Design review of a nanobody against a small secreted Cercospora protein

The binder covered a patch on a small secreted protein from Cercospora, made of two helical stretches and their neighbouring loops. Alanines gave much of this surface a low, nonpolar profile, with aspartates, an arginine and a histidine among them. The binder was a 125-residue nanobody, numbered sequentially along its chain and not by an antibody scheme. All structures and binding outcomes here were computed, and none was measured.

Target sequence: MKSTIILALSALSGFALAGNDHSEHNCCFRNDGTGQKWATHQELTKKACGDFAQGTYDSGVCTENANIRRIDGAAFEAACKAHSGEVHIVDKDHVKGAYRGTC

Starting nanobody: QVQLVESGGGLVQTGGSLRLSCAASGRTDSIYFIGWFRQAPGKEREFVSSIWLKYDVPFYANSVKGRFTISRDNAKNTVYLQMNSLKAEDTAVYYCAALTTPLTGYDRPEDYDYWGQGTQVTVSS

In silico complex, binder last:
């Protein structure tokens, strides 16, 4: 039964679903403090999530309610950039949107 | 209730420019996105450009990036689409649309609640 296999294969189910799972959104940033490497930004993600009625912020990600509507990744990225000044990031090119709590 | 009126369409040669206008009236304070869509004969309506009014952030279809610019004049409740370097494949009826729900889907015509009448753009060689 595939449902039993799916539970037993949480990593493999995540493997297949992770390739297409854009339901969890987050903001990323970079600066001298990150060594100019992209890092997740939890406060910024929470602020950006507030622009989406279908979004729920928890533990560094904004999760869409698929029963309402997906969150568009480009729109989430725009929200990340729009809130960047509130977290003292001046250069919007140092902010981007991403998925699943990664960068 | 939102009303949208497009203007500025016409006939232009390849490489030319046109500027479309979308005048919004009614409950304009309820609009989240103003978008431009286009439909050529025998084709489905496709996304061209939109603007997230709250943040003044534009979005573009890949086929128009670098050639088209969306902008707005808040004082006049008008959104513009500046179309440069026009090509024959840009020939279509162009529609202005308003998305009035807080849910984002800025590039899908089925998410837009109000539509203008359309304005014809014809690009000839």
């Amino acid at each position: 039964m595939k449902s039993t296999i799916i539970l037993a294969l949480s990593a493999l189910s995540g493997f297949a679903l992770a390739g297409n799972d854009h339901s969890e959104h987050n903001c990323c940033f970079r600066n001298d403090g990150t060594g100019q490497k992209w890092a997740t930004h939890q406060e910024l993600t929470k602020k950006a999530c507030g622009d989406f009625a279908q979004g729920t912020y928890d533990s560094g990600v904004c999760t869409e309610n698929a029963n309402i509507r997906r969150i568009d990744g480009a729109a989430f990225e725009a929200a990340c950039k729009a809130h960047s000044g509130e977290v003292h990031i001046v250069d919007k090119d140092h902010v981007k949107g991403a998925y699943r709590g990664t960068c | 209730q939102v009303q949208l009126v497009e203007s500025g369409g016409g006939l232009v040669q390849t490489g030319g420019s046109l500027r479309l206008s979308c005048a919004a009236s009614g409950r304009t304070d309820s609009i989240y996105f103003i978008g431009w869509f286009r439909q050529a004969p025998g084709k489905e309506r496709e996304f061209v450009s939109s603007i997230w009014l709250k943040y003044d952030v534009p979005f573009y279809a890949n086929s128009v990036k670098g050639r088209f610019t969306i902008s707005r004049d808040n004082a006049k409740n008008t959104v513009y689409l500046q179309m440069n370097s026009l090509k024959a494949e840009d020939t279509a009826v162009y529609y202005c649309a308003a998305l009035t729900t807080p849910l984002t889907g800025y590039d899908r015509p089925e998410d837009y609640d109000y539509w203008g009448q359309g304005t014809q753009v014809t690009v000839s060689s």

In the starting model, the binder's CDR2 loop lay across the helices, with Trp52 against target Asp51, Ala75, Ala78 and Ala79, and Lys54 in a salt bridge with Asp51. CDR3 reached the target's loops around Ala53, Arg69 and Asp72. Each round was compared with the parent sequence, meaning the best design up to that point.

Round 1. With Tyr55His + Pro102Gln, the binder's hold on the target was predicted to tighten. In CDR2, His55 kept the tyrosine's hydrogen bond to target Asp51 and its contact with Ala82, but lay against His83 instead of hydrogen bonding to it. In CDR3, Pro102 had simply rested on target Ala53. Gln102 added hydrogen bonds to the backbone of Asp51 and Ala53, the latter from its own backbone. Glutamine offers side-chain and backbone donors that proline lacks, a plausible advantage, although this round could not separate the mutations. The variant became the parent sequence.

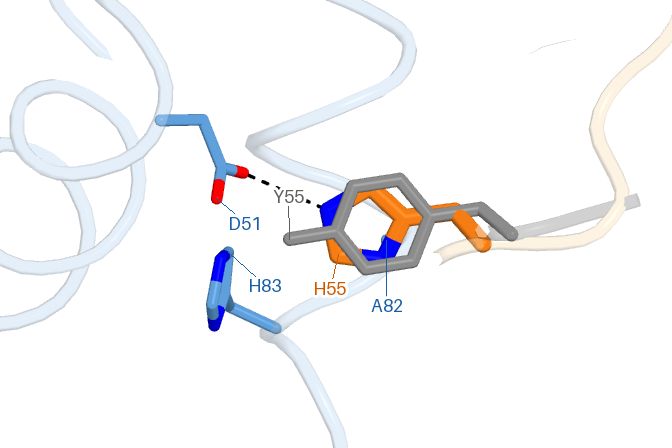
Tyr55His beside target Asp51, Ala82 and His83, with the old side chain gray, the new one orange and target residues blue. Here and below, any dashes link polar atoms that lie close in one sampled model; only those that persist from model to model count as bonds in the text.

Round 2. After Leu103Met + Arg108Glu in CDR3, the complex was expected to form about as readily. Leu103 had contacted target Gln54 and Ile68, with a backbone hydrogen bond to Gln54, whereas Met103 only grazed Ala53 and Gln54. Glu108 removed a positive charge from beside target Arg69 but made no salt bridge with it. Charge relief may have offset the lost contacts, or neither may have mattered much. The parent sequence stayed.

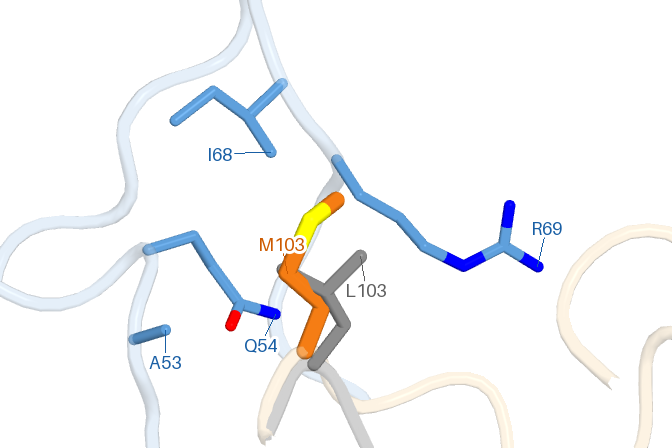
Leu103Met with target Ala53, Gln54, Ile68 and Arg69.

Round 3. The Leu103Met form was predicted to grip about as tightly as the parent sequence. This time the flexible methionine settled against target Phe52 and formed a backbone-to-backbone hydrogen bond with Ala53. Binder Thr104 took over the bond to Gln54, while Trp52 lost contact with target Ala78. The exchange of contacts appeared roughly even, and it was not kept.

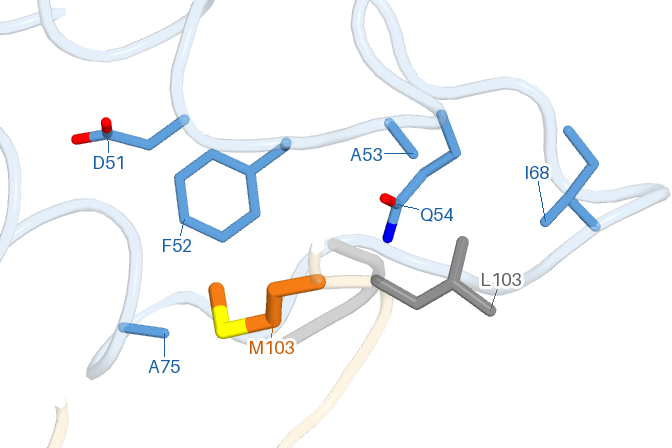
Leu103Met among target Asp51, Phe52, Ala53, Gln54, Ile68 and Ala75.

Round 4. With Gly105Tyr + Asp111Tyr in CDR3, the predicted hold loosened greatly, and the variant was dropped. Gly105 had skimmed target Arg69, and Asp111 had formed a salt bridge with it. The variant could not be placed reliably on the target, so its contacts were unknown. Losing the negative charge and crowding the loop with aromatic rings were both possible causes.

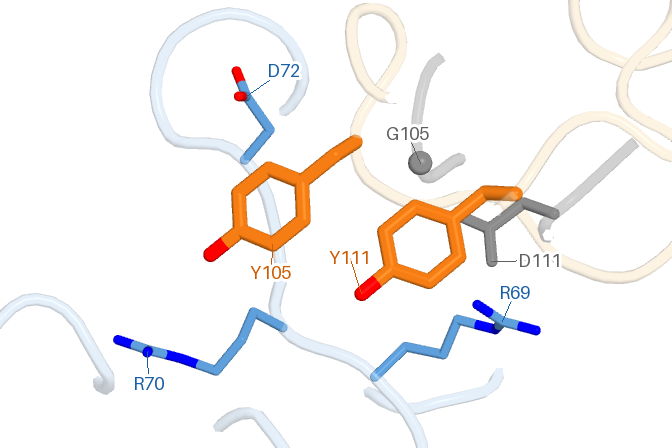
Gly105Tyr + Asp111Tyr near target Arg69, Arg70 and Asp72.

Round 5. Once the binder carried Ile34Met + Leu103Met, the complex was expected to form more readily. Met103 again met target Phe52 and Ala53, Thr104 bonded to Gln54, and binder Val57 picked up the Ala78 contact that Trp52 gave up. Position 34, in CDR1, made no lasting target contact with either side chain. Since Leu103Met alone had been neutral, Met34 evidently made the difference, perhaps by changing how the loops were supported. Both mutations entered the parent sequence.

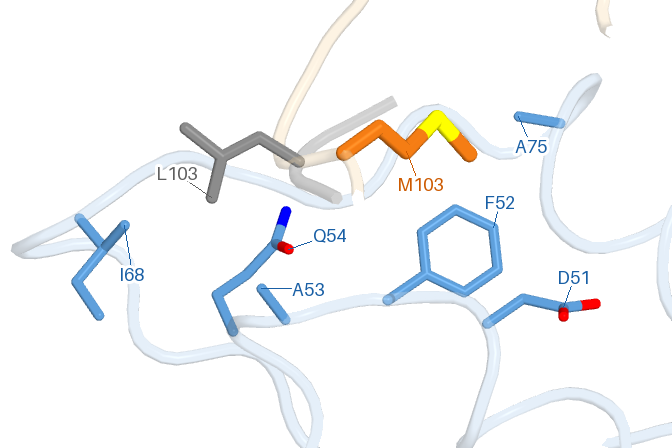
Leu103Met with target Asp51, Phe52, Ala53, Gln54, Ile68 and Ala75.

Round 6. The Tyr32Arg + Gln102Leu form was predicted to grip far less tightly and was set aside. Neither residue at CDR1 position 32 engaged the target consistently. In this parent sequence, Gln102 hydrogen bonded to the backbone of target Gly50 and lay against Asp51 and Ala53, while Leu102 kept only the Ala53 contact. Leucine's side chain cannot donate a hydrogen bond, which probably hurt, though an indirect effect of Arg32 could not be excluded.

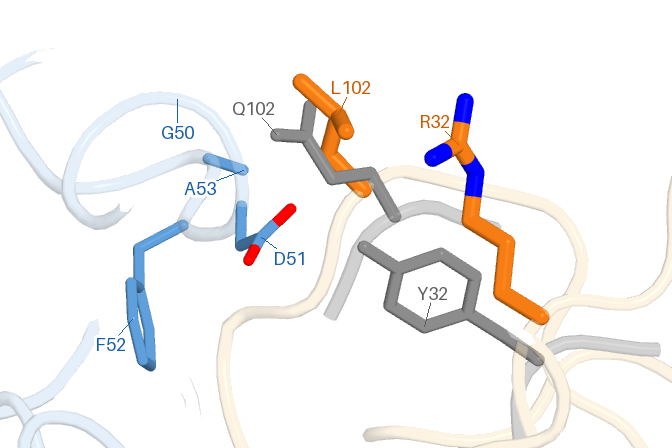
Gln102Leu + Tyr32Arg, with target Gly50, Asp51, Phe52 and Ala53.

Round 7. With Leu99Lys, the modelled hold tightened. This position, at the base of CDR3, had no persistent target contact before or after. Elsewhere, binder Gln102 gained a hydrogen bond to the backbone of target Asp51, and Thr104 lost contact with Ile68. The lysine may have shifted the loop, but the contacts did not establish a cause. Lys99 was carried forward.

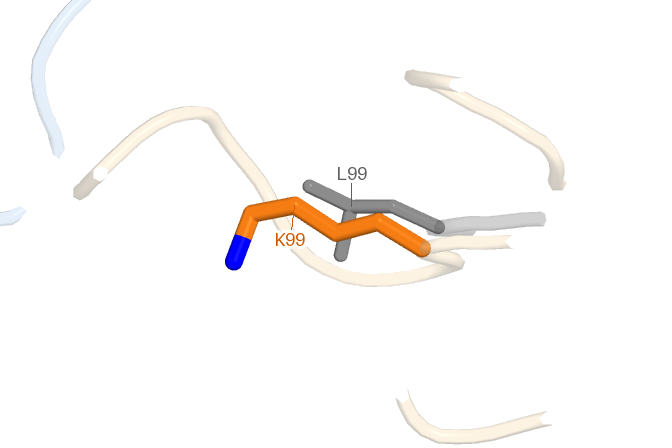
Leu99Lys, with no target residue near enough to be drawn.

Round 8. After Phe59Tyr + Asp111Thr, the complex was expected to form far less readily, so the parent sequence stood. Phe59 in CDR2 had rested on target Ala75, and Asp111 had paired with Arg69. No dependable binding arrangement emerged for the variant. Threonine could not supply the charge for that pair, and the tyrosine hydroxyl may also have suited the nonpolar helix face poorly.

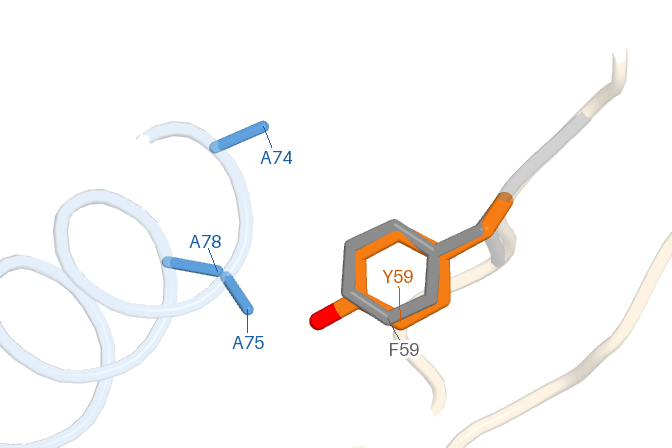
Phe59Tyr, laid onto the earlier design's pose, with target Ala74, Ala75 and Ala78.

Round 9. The Thr104Pro form was predicted to grip much less tightly and was not kept. Proline in this CDR3 position still touched target Gln54 and Arg69 and added Ile68, while binder Phe59 reached Ala74. However, the backbone hydrogen bond to Gln54 disappeared, and neighbouring Met103 lost both its Phe52 contact and its bond to Ala53. Proline has no backbone NH and restricts the chain, so it probably disturbed the pairing of the two loops more than extra nonpolar contact could repay.

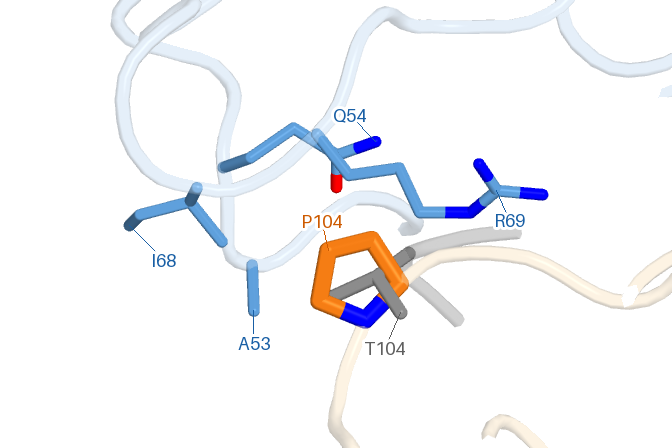
Thr104Pro with target Ala53, Gln54, Ile68 and Arg69.

Round 10. With His55Tyr, the predicted hold stayed about the same. The restored tyrosine hydrogen bonded to target His83 as well as Asp51, and binder Phe59 gained contact with Ala74. Either ring seemed adequate here, which suggested that Gln102 had supplied the gain in round 1, although the background had changed since. His55 remained in the parent sequence.

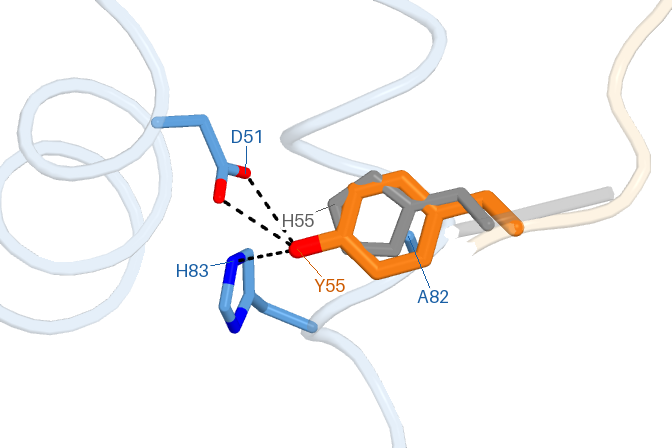
His55Tyr beside target Asp51, Ala82 and His83.

Round 11. Given Gly105Pro + Asp107His, the complex was expected to form far less readily. Asp107 in CDR3, which had started out near target Asp72, formed a salt bridge with Arg69 in the parent sequence. Histidine could not replace its negative charge, and proline would have stiffened the loop at a flexible glycine. The variant's position on the target was uncertain, and it was discarded.

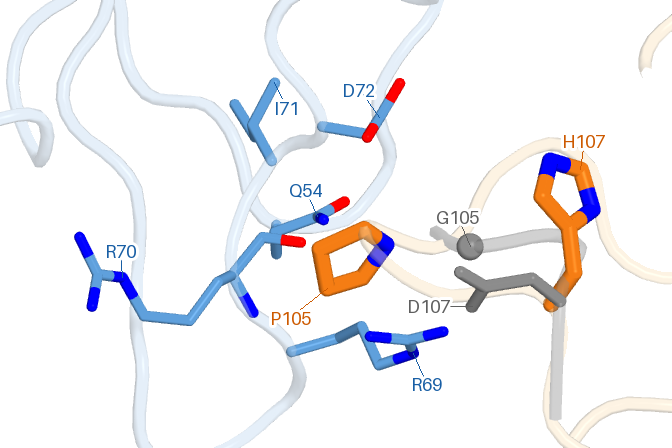
Gly105Pro + Asp107His, laid onto the earlier design's pose, with target Gln54, Arg69, Arg70, Ile71 and Asp72.

Round 12. The Gly105Trp + Asp107Glu form was predicted to grip far more weakly and was also dropped. Its placement was unresolved, even though glutamate preserved the charge that had paired with target Arg69. That cast suspicion on the bulky tryptophan, but the longer acid might also have fitted badly.

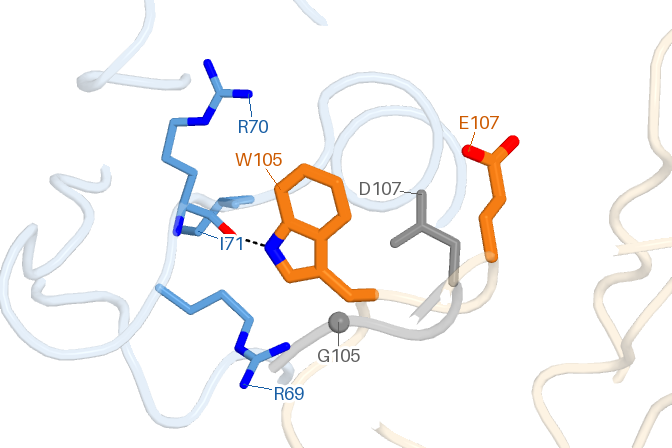
Gly105Trp + Asp107Glu near target Arg69, Arg70 and Ile71.

Round 13. With Gln102Asn + Gly105Leu, the modelled hold loosened sharply, and the parent sequence was retained. No trustworthy pose was found. Asparagine kept the amide but, being a carbon shorter, may have fallen short of the backbone at target Gly50 and Asp51. Leucine added bulk beside Arg69, and either mutation could have been responsible.

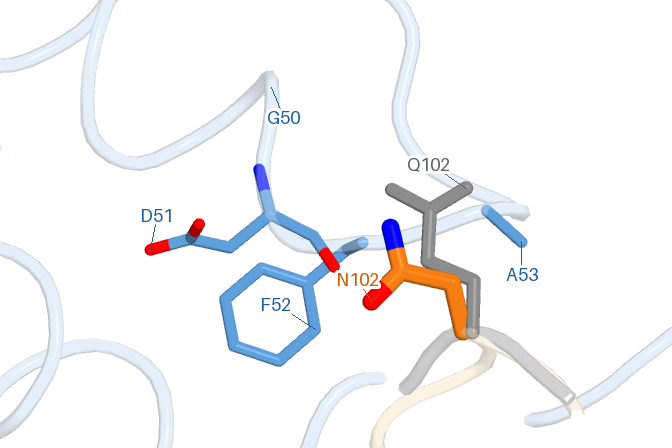
Gln102Asn, laid onto the earlier design's pose, with target Gly50, Asp51, Phe52 and Ala53.

Round 14. After Met103Ser + Asp107Met, the complex was expected to form much less readily, and neither mutation was kept. Serine offered little to replace methionine's contact with target Phe52, and Met107 had no charge for Arg69. With no settled pose, these remained inferences from the contacts of the parent sequence.

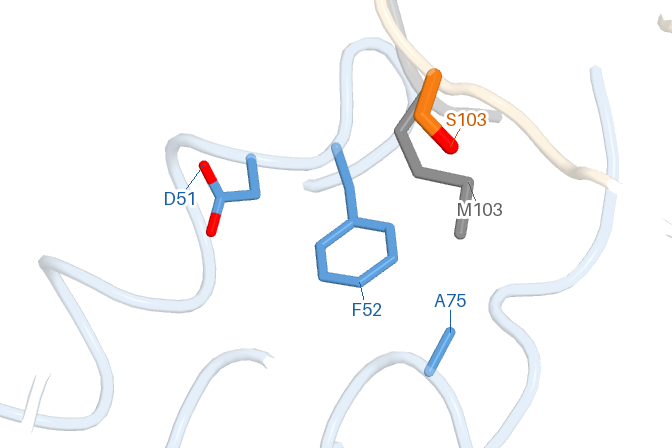
Met103Ser with target Asp51, Phe52 and Ala75.

Round 15. The Tyr106Ile + Asp111Tyr form was predicted to grip far less tightly and was passed over. Tyr106 in CDR3 had hydrogen bonded to target Asp72 and lain against Ala75. Isoleucine lacked both its hydroxyl and its ring, while Tyr111 removed an acidic partner of Arg69. The variant could not be positioned with confidence, and the blame could not be divided.

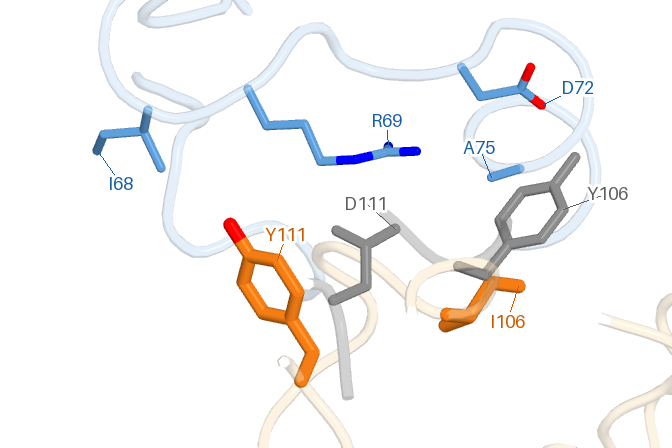
Tyr106Ile + Asp111Tyr with target Ile68, Arg69, Asp72 and Ala75.

Round 16. With Gln102His + Gly105Asp, the predicted hold loosened, so the parent sequence stayed. His102 lost the hydrogen bonds to the backbone of target Gly50 and Asp51 and only brushed Ala53. Asp105 lay loosely near Arg69 and Asp72 without forming a salt bridge, and binder Asp107 lost its own bridge to Arg69. The added acid thus seemed to bring no useful pairing, though the lost glutamine bonds could also explain the decline.

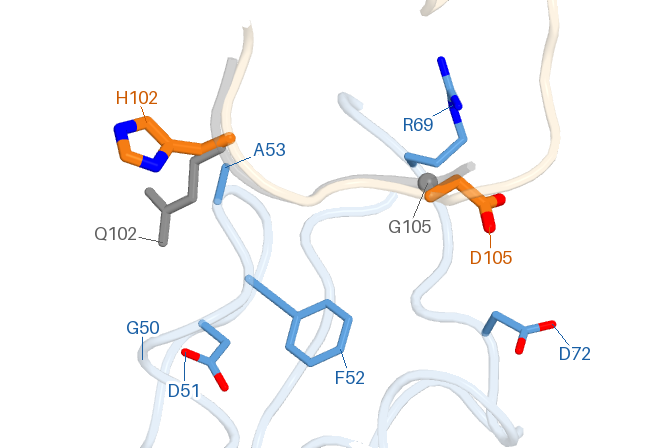
Gln102His + Gly105Asp among target Gly50, Asp51, Phe52, Ala53, Arg69 and Asp72.

Round 17. After Asp111Ser, the complex was expected to form far less readily, and the mutation was not adopted. This single change removed the carboxylate that paired with target Arg69 and left no reliable pose. Serine is small and polar, so lost charge was a likelier cause than crowding. The same loss could account for rounds 4, 8 and 15, leaving their other mutations unjudged.

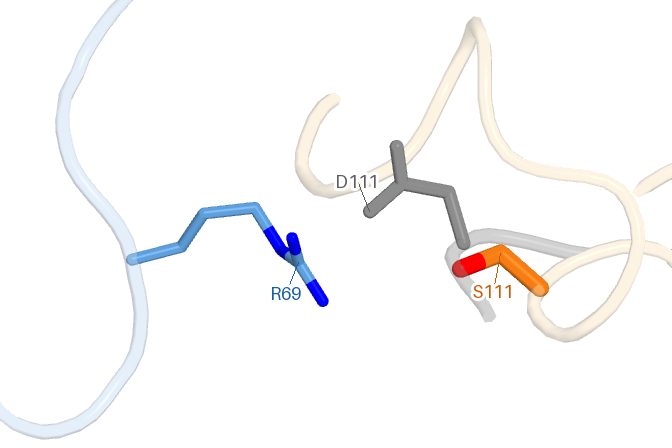
Asp111Ser beside target Arg69.

The best design came from round 7 and carried Ile34Met + Tyr55His + Leu99Lys + Pro102Gln + Leu103Met. It was predicted to bind far better than the starting nanobody, with a confidently modelled interface.

Final nanobody: QVQLVESGGGLVQTGGSLRLSCAASGRTDSIYFMGWFRQAPGKEREFVSSIWLKHDVPFYANSVKGRFTISRDNAKNTVYLQMNSLKAEDTAVYYCAAKTTQMTGYDRPEDYDYWGQGTQVTVSS

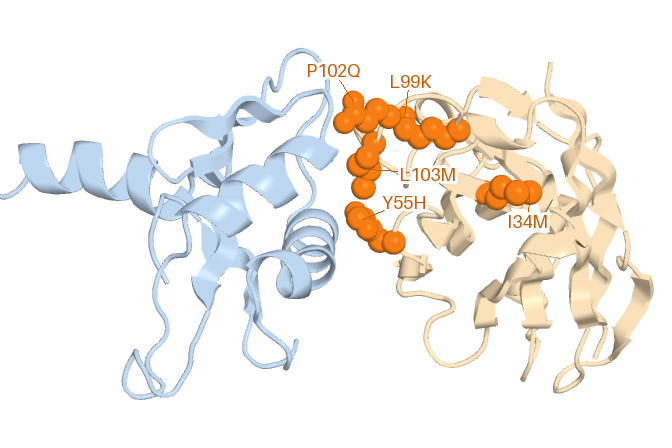
The whole final complex, with the target pale blue, the binder pale orange and side chains that differ from the start as orange spheres.

The predictions favored acidic partners for target Arg69, most clearly binder Asp111 and probably Asp107. Along the target stretch from Gly50 to Gln54, they favored backbone hydrogen bonding, with glutamine at binder position 102, a sizeable nonpolar side chain at 103 and a residue such as threonine at 104. Away from the interface, they favored Lys99 and, alongside Met103, Met34.

On the helices, the best model covered the target's alanines with Trp52, Val57 and Phe59, met Asp51 with Lys54 and either histidine or tyrosine at 55, and bonded to Asp72 through Tyr106. Of these, only position 55 was varied alone. The predictions argued against proline at 104 and an uncharged residue at 111. They also favored leaving Gly105 in place, since every variant that replaced it fared worse, though always in company with another mutation.